# Designing a binder for cyclic pyranopterin monophosphate synthase

A methionine sits among the greasy side chains of a helix in cyclic pyranopterin monophosphate synthase, beside a sheet rich in charged residues. The starting design, an 85-residue minibinder, runs its third strand along that sheet's edge and lays its first helix across the face.

Target: MSAHDDARTSGRLTHVRADGTAHMVDVSAKAVTSRVAVASSRLTTTAEVVDQMLEGTLPKGDALAVARVAGIMAAKRTPDLVPLCHPLPLTGVSVDLERAPDDPGAIAVRARVKTKGVTGVEMEALTAASVAALTLYDMVKALDRDAVIGPTRVEEKSGGASGDWGRGPADGLGDGGAGDSGTGDGGPGAESLGDGKDHG

Starting binder: MLTPREIHEANLREFERKIDEAQEVVDRNPDLSVEEKKRLFVETARAKGIKVLSASAFTDDDGHLWIMVSGQLGDSELAQADRVD

Predicted complex (target, then binder):
């Protein structure tokens, strides 16, 4: 049994019956239509350097814009960077960068990756968040060589065999170390703030 | 009452949903040129309430067209790239 036949199916795909509803197969079987993962990272530097990043006044230019692009592009190159990851047909990548709610000297990084298929994209989300943070470091290192990248971690996954997952607040920086909400309500679901943890 | 973090996360999810919907609109128009697809994408995002700050189109190594948008929803700013072909 492959992972895409997971716990959601309780042992089998549901062309199962049910009544009147089932036969036509779940072409809309959600387990195979969308997979999403969210990862976070962080660049910790000084409040003054973060101010310059937000104002777009760093010597190398707009660090946030460059880092967003770099993270988005890196998600698509994950198989080139992580040799045992198979190429996946990504359909969307977003990267959010904002001053960390718990530390005026840090930028919180959040990356969300989407694909259609049965394989999760947490590695792609981790890659995007990591490369965005790495790009921020490169943009600020002349001003603060002691800047620190990390922690980097998976925050949420959805659409997988074992159901949606989100990092709980008790796991430290699950919500950016202060806000927590990326996992306060678990995975993406209802109207909740969903799978993200980032806030401005 | 939502905290600022919760508001930002709601804005992120709405932004992501709205950009994904804009991608679907562009997908229904496959014969458009790259610039026309970018314009339609941006116009659709704006109609959904996103303040678009920039947009660019690029082609990945497999030849697929992507459009990247940077924009704001509420006080939240994000960038997202979607494949549009």
């Amino acid at each position: 049994m492959s992972a895409h036949d997971d716990a959601r199916t309780s042992g089998r795909l549901t062309h199962v019956r049910a009544d009147g509803t089932a036969h036509m197969v779940d072409v809309s079987a959600k387990a195979v239509t969308s997979r999403v993962a969210v990862a976070s990272s962080r660049l910790t530097t000084t409040a003054e350097v973060v101010d310059q990043m937000l104002e777009g006044t760093l010597p190398k230019g707009d660090a946030l814009a460059v880092a967003r692009v770099a993270g988005i592009m890196a998600a698509k190159r994950t198989p080139d960077l992580v040799p045992l990851c198979h190429p996946l047909p990504l359909t969307g990548v977003s990267v959010d960068l904002e001053r960390a709610p718990d530390d005026p000297g840090a930028i919180a990084v959040r990356a969300r990756v989407k694909t259609k298929g049965v394989t999760g994209v947490e590695m792609e989300a981790l890659t995007a968040a990591s490369v965005a943070a790495l790009t921020l470091y490169d943009m600020v290192k002349a001003l603060d060589r002691d800047a620190v990248i990390g922690p980097t971690r998976v925050e949420e996954k959805s659409g997988g065999a074992s159901g949606d997952w989100g990092r709980g607040p008790a796991d430290g920086l699950g919500d950016g170390g202060a806000g927590d909400s990326g996992t306060g309500d678990g995975g993406p679901g209802a109207e909740s703030l969903g799978d993200g943890k980032d806030h401005g | 009452m939502l905290t600022p973090r919760e508001i930002h996360e709601a804005n992120l999810r709405e932004f992501e949903r709205k950009i994904d919907e804009a991608q679907e609109v562009v997908d229904r128009n496959p014969d458009l040129s790259v610039e026309e697809k970018k314009r339609l994408f941006v116009e659709t995002a704006r109609a959904k309430g996103i303040k678009v700050l920039s947009a660019s189109a690029f082609t990945d190594d497999d030849g697929h067209l992507w459009i990247m948008v940077s924009g704001q929803l509420g006080d939240s700013e994000l960038a997202q790239a979607d494949r549009v072909d």

All structures and binding effects here are a model's plausible guesses, and none has been measured. Each mutant is compared with the current lead, the best design so far.

## The strand edge and the first helix

D82, in binder strand 3, grazes the target's T91, G92 and V93. Is D82->L a predicted gain, loss or wash? A loss. The model cannot place the mutant reliably, so a bulky, greasy side chain may be unwelcome here.

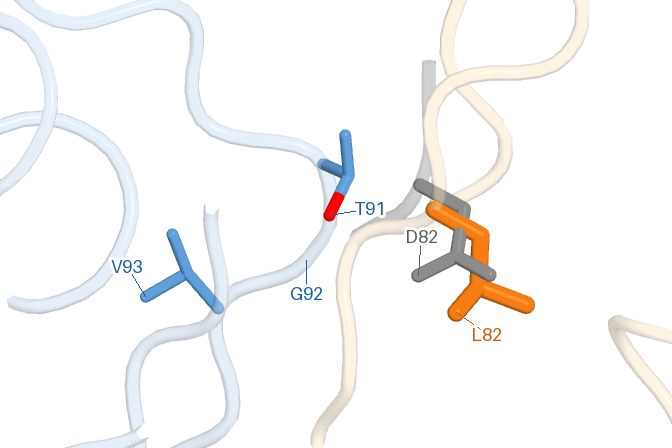
D82->L beside target T91, G92 and V93, with the old side chain gray, the new one orange and target residues blue. These views use one predicted model apiece and draw its polar contacts as dashes; the text goes by what most predictions agree on, which may be fewer bonds.

L12, in binder helix 1, rests against the target's D96 and R110. Does the L12->K mutant lose predicted affinity? No, affinity is about preserved. In a shifted pose, lysine forms salt bridges with target D96 and E98, and binder Q23 gains hydrogen bonds to target T91 and K114. Costs may cancel these gains: binder E9 approaches the like charge of target E98, and binder M68 leaves target I72.

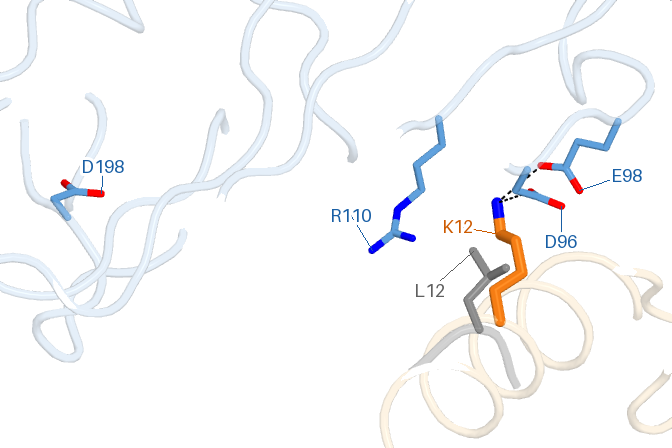
L12->K near target D96, E98 and R110.

Binder E16, one turn along, hydrogen-bonds to the target's S94 and pairs with R110 and R112. Which direction does predicted binding move with E16->F? Nowhere; it stays about flat. The polar bonds vanish, but the ring lies against R112, and a shift lets binder Q23 bond to target T91 and K114. Aromatic rings pair well with arginine, which may help compensate.

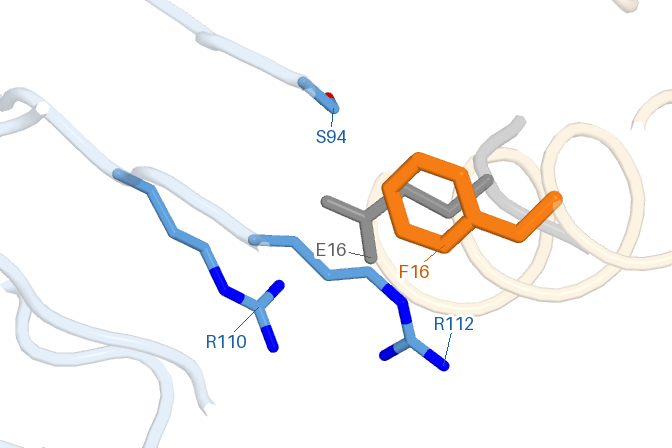
E16->F near target S94, R110 and R112.

## Strand 3 and the helix's outer end

E77, in binder strand 3, forms a salt bridge with the target's R68. Gain, loss or wash for E77->R? A predicted gain, and this mutant becomes the current lead. The pose shifts and arginine merely brushes target D96. The R68 bridge disappears, as do binder H8's hydrogen bond to target E98 and binder E16's packing against target R112. These contacts do not explain the improvement.

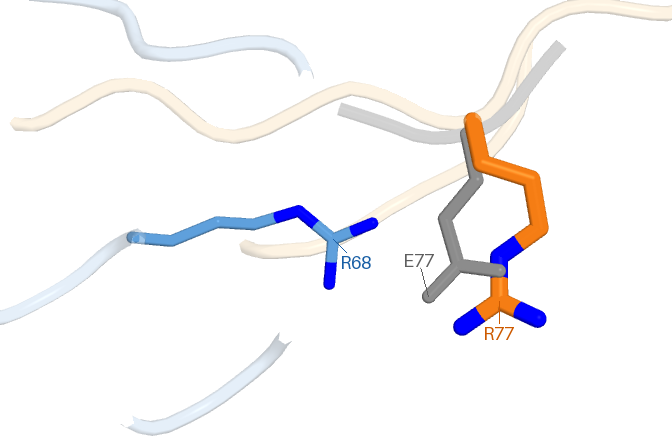
E77->R beside target R68.

I7, early in binder helix 1, has no lasting contact with the target. Does I7->R cost affinity? No, predicted affinity holds. Arginine finds no steady partner either, suggesting that this position lies outside the interface.

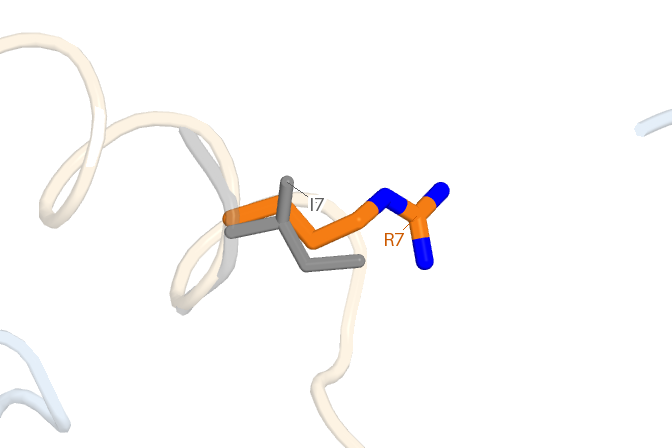
I7->R, with the old binder laid onto the new pose and no target residue close enough to draw.

L78, in binder strand 3, only skims the target's D96. Which way does binding move with L78->E? Downward, in the prediction. No dependable binding arrangement emerges, plausibly because glutamate puts a negative charge beside that aspartate.

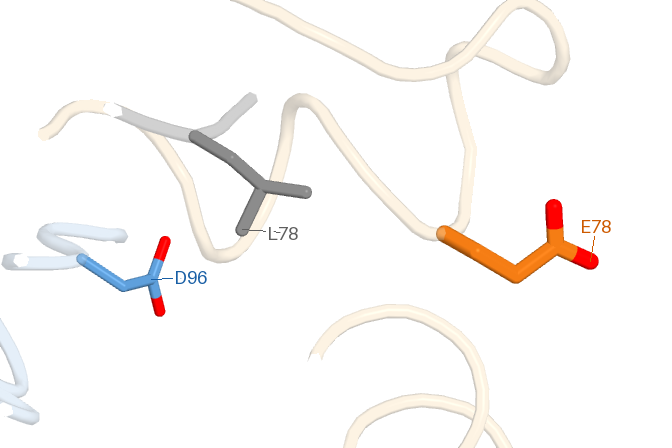
L78->E near target D96, with the mutant laid onto the earlier design's pose.

Binder D82 still lightly touches the target's T91, G92 and V93. Is D82->G a gain, a loss or a wash? A predicted wash. Glycine stays near T91 and G92, binder E16 settles against target R112 again, and binder Q23 bonds to the backbone of target T91. The acid seems dispensable in this pose, so leucine's earlier trouble probably comes from what it adds.

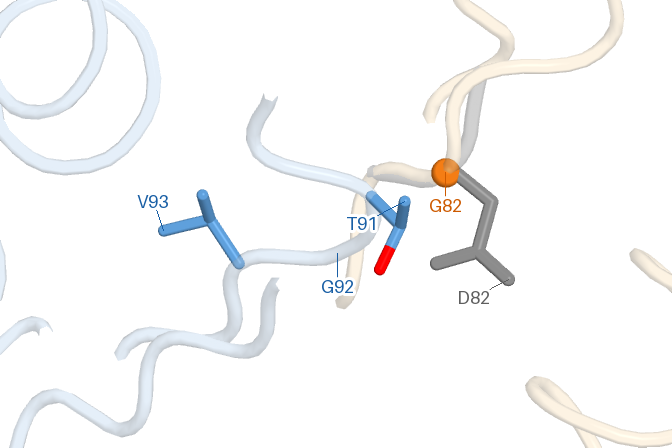
D82->G beside target T91, G92 and V93.

## The flanks of the interface

W66, in binder strand 2, leans on the target's K76. Does the W66->R mutant lose affinity? Yes, a loss is predicted. The model finds no convincing fit. Removing a broad ring and placing a positive charge near lysine could both contribute.

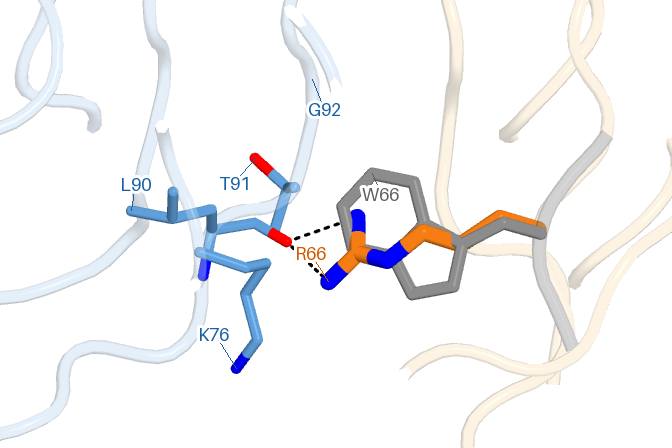
W66->R near target K76, L90, T91 and G92.

D20, in binder helix 1, makes a salt bridge with the target's K114. Where does predicted binding go with D20->Y? Downward. The mutant's placement becomes uncertain. Tyrosine cannot supply the charge pairing, and its bulk may also be hard to accommodate.

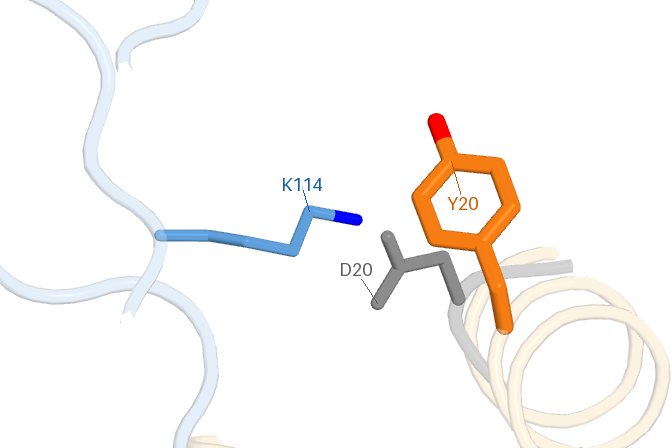
D20->Y beside target K114.

Binder W66 has its ring against the target's K76. What about W66->F: gain, loss or wash? A predicted loss, with no trustworthy docking. Phenylalanine is aromatic and uncharged, so the position appears to need something particular to tryptophan, perhaps its larger surface.

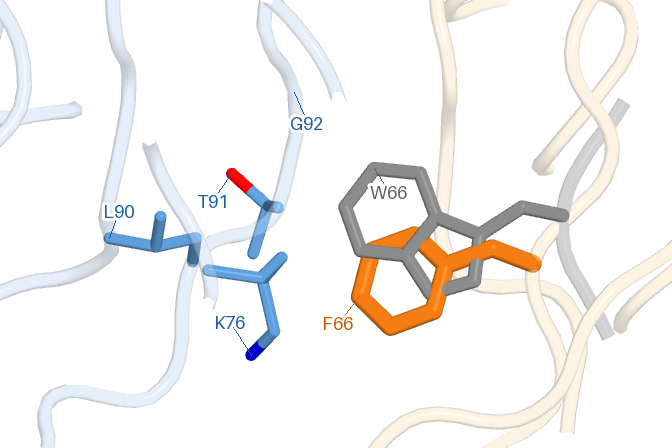
W66->F near target K76, L90, T91 and G92.

R13, in binder helix 1, pairs with the target's E156. Does R13->E give up affinity? Yes, predicted affinity falls. Glutamate keeps no steady contact, and a new salt bridge from binder R77 to target D62 does not make up the difference. Turning attraction to E156 into repulsion is the likely cause.

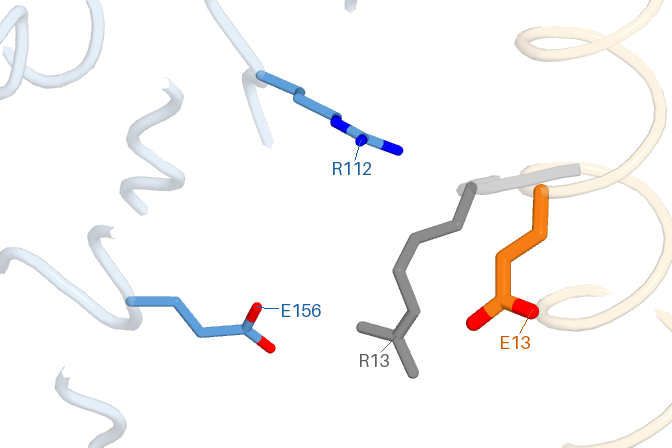
R13->E near target R112 and E156.

F58, in binder strand 1, sits against the target's helix methionine, M73. Which direction does binding take with F58->Y? It is predicted to stay level. Tyrosine hydrogen-bonds to target K76 in place of the M73 contact, apparently an even trade.

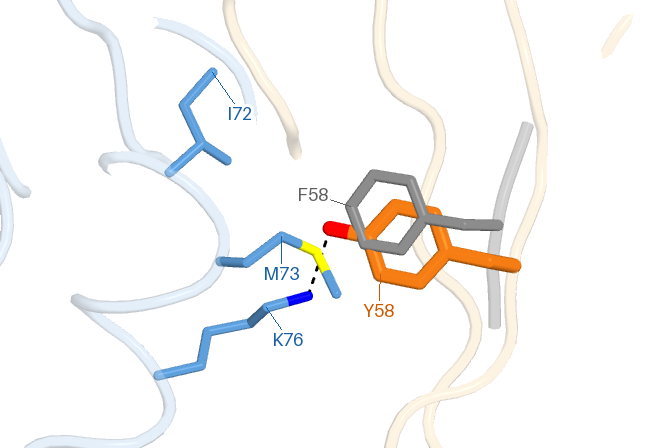
F58->Y near target I72, M73 and K76.

## Across the target's sheet

Binder L78 makes only glancing contact with the target's D96. Is L78->F a gain, loss or wash? A large predicted gain, and this mutant becomes the current lead. The ring presses against D96 and the pose shifts, bringing binder E16 snugly against target S94 and R112, and binder D20 against target K114. The larger, uncharged side chain seems to seat the helix better as well as the strand.

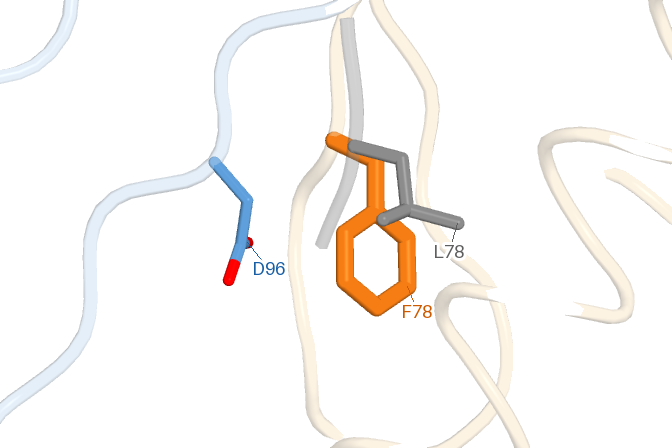
L78->F beside target D96.

In the current lead, binder D82 forms a salt bridge with the target's K114. Does D82->L lose affinity in this setting? Yes, the predicted loss is large. Leucine just grazes target T91 and G92, and the binder shifts: its E16, W66 and R83 lose their packing against target S94, G92 and T91, respectively. Leucine probably disturbs the strand edge, now at the added cost of a salt bridge.

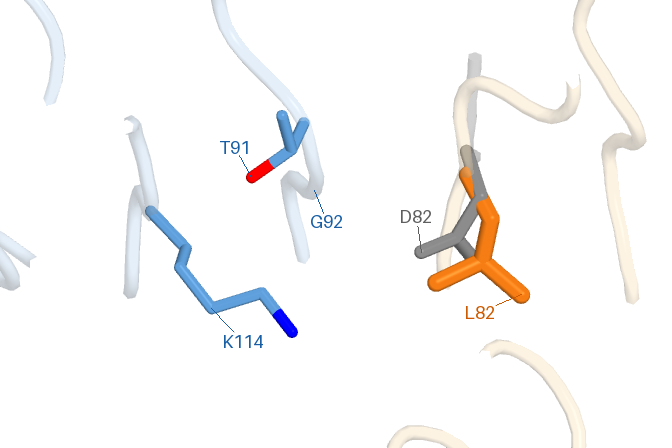
D82->L near target T91, G92 and K114.

Binder E16 now nestles against the target's S94 and R112, hydrogen-bonding to S94 and pairing with R110 and R112. Which way does binding move with E16->L? Sharply downward, by prediction. Leucine keeps only the R112 contact in a shifted pose. Binder E9 gains a salt bridge to target R110, and binder R13 moves away from that like charge, but neither rescues the mutant. The earlier tolerance of phenylalanine may reflect its ring, or E16 may matter more in this closer fit.

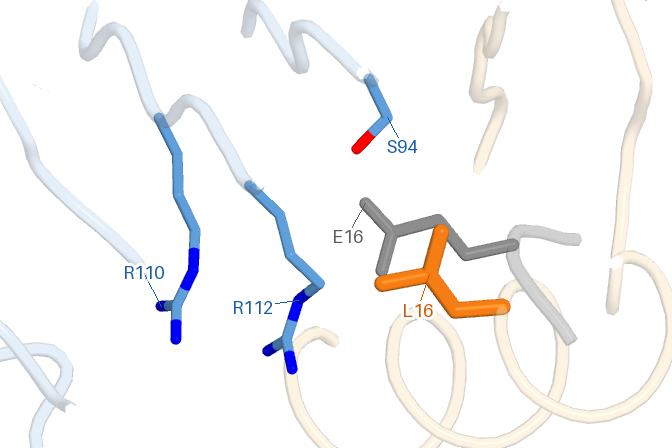
E16->L near target S94, R110 and R112.

R83, in binder strand 3, lies against the target's T91, and their backbones share a hydrogen bond. Gain, loss or wash for R83->D? A large predicted loss. The model no longer settles on a reliable complex. Aspartate could in principle keep the backbone bond, but it is short and a poor strand former, so this end of the pairing may fray.

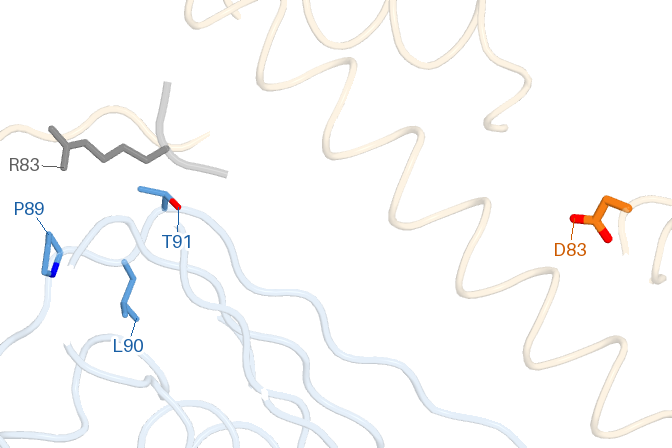
R83->D near target P89, L90 and T91, with the mutant laid onto the earlier design's pose.

A79, in binder strand 3, tucks against the target's R68. Does the A79->N mutant lose affinity? Yes, predicted affinity drops steeply. Asparagine still meets R68, but the pose shifts. The contacts give no clear cause, though a larger, polar side chain may fit poorly here.

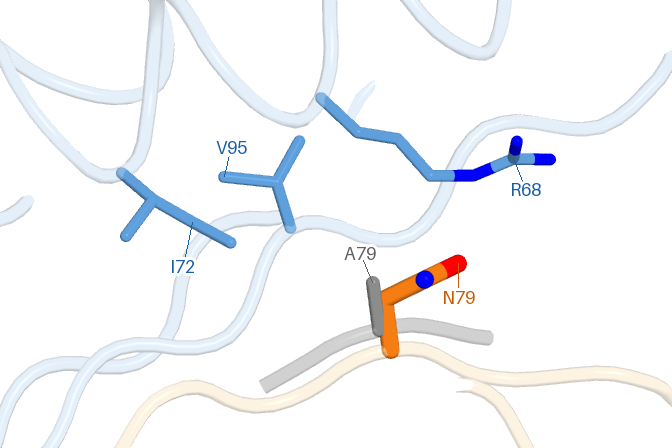
A79->N near target R68, I72 and V95.

## The whole interface

The best design carries E77->R and L78->F. It is predicted to bind far better than the start, and its interface is modelled with confidence.

Final binder: MLTPREIHEANLREFERKIDEAQEVVDRNPDLSVEEKKRLFVETARAKGIKVLSASAFTDDDGHLWIMVSGQLGDSRFAQADRVD

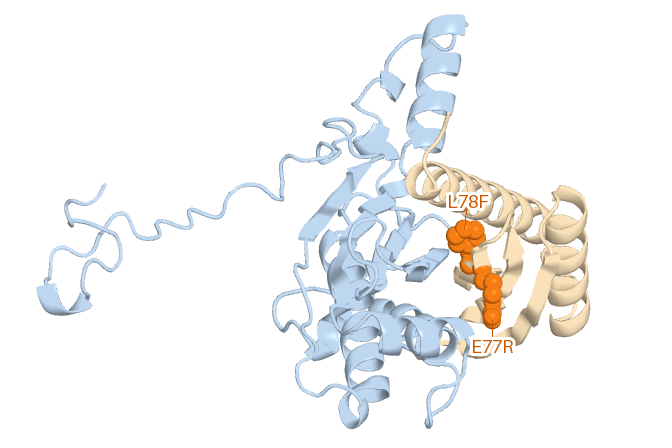
The final complex, with the target pale blue, the binder pale orange and the side chains that differ from the start as orange spheres.

The predictions favor a binder strand that pairs with the target's sheet edge, with backbone bonds from binder A81 and R83 to target V93 and T91. Along that strand they favor phenylalanine at 78 against target D96, small alanine at 79, aspartate at 82 near target K114, and long arginine at 83. Arginine beats glutamate at 77 for reasons that remain unclear.

On the binder's helix, they favor charges that complement the sheet: R13 for target E156, E16 for target R110 and R112, and D20 for target R112 and K114. Toward the target's helix, they favor tryptophan at 66 against K76, with either phenylalanine or tyrosine at 58. Binder positions 7 and 12 tolerate the basic replacements tried.

The changes to avoid, by these predictions, are acids at binder positions 13, 78 and 83, leucine at 16 or 82, tyrosine at 20, asparagine at 79, and arginine or phenylalanine in place of W66.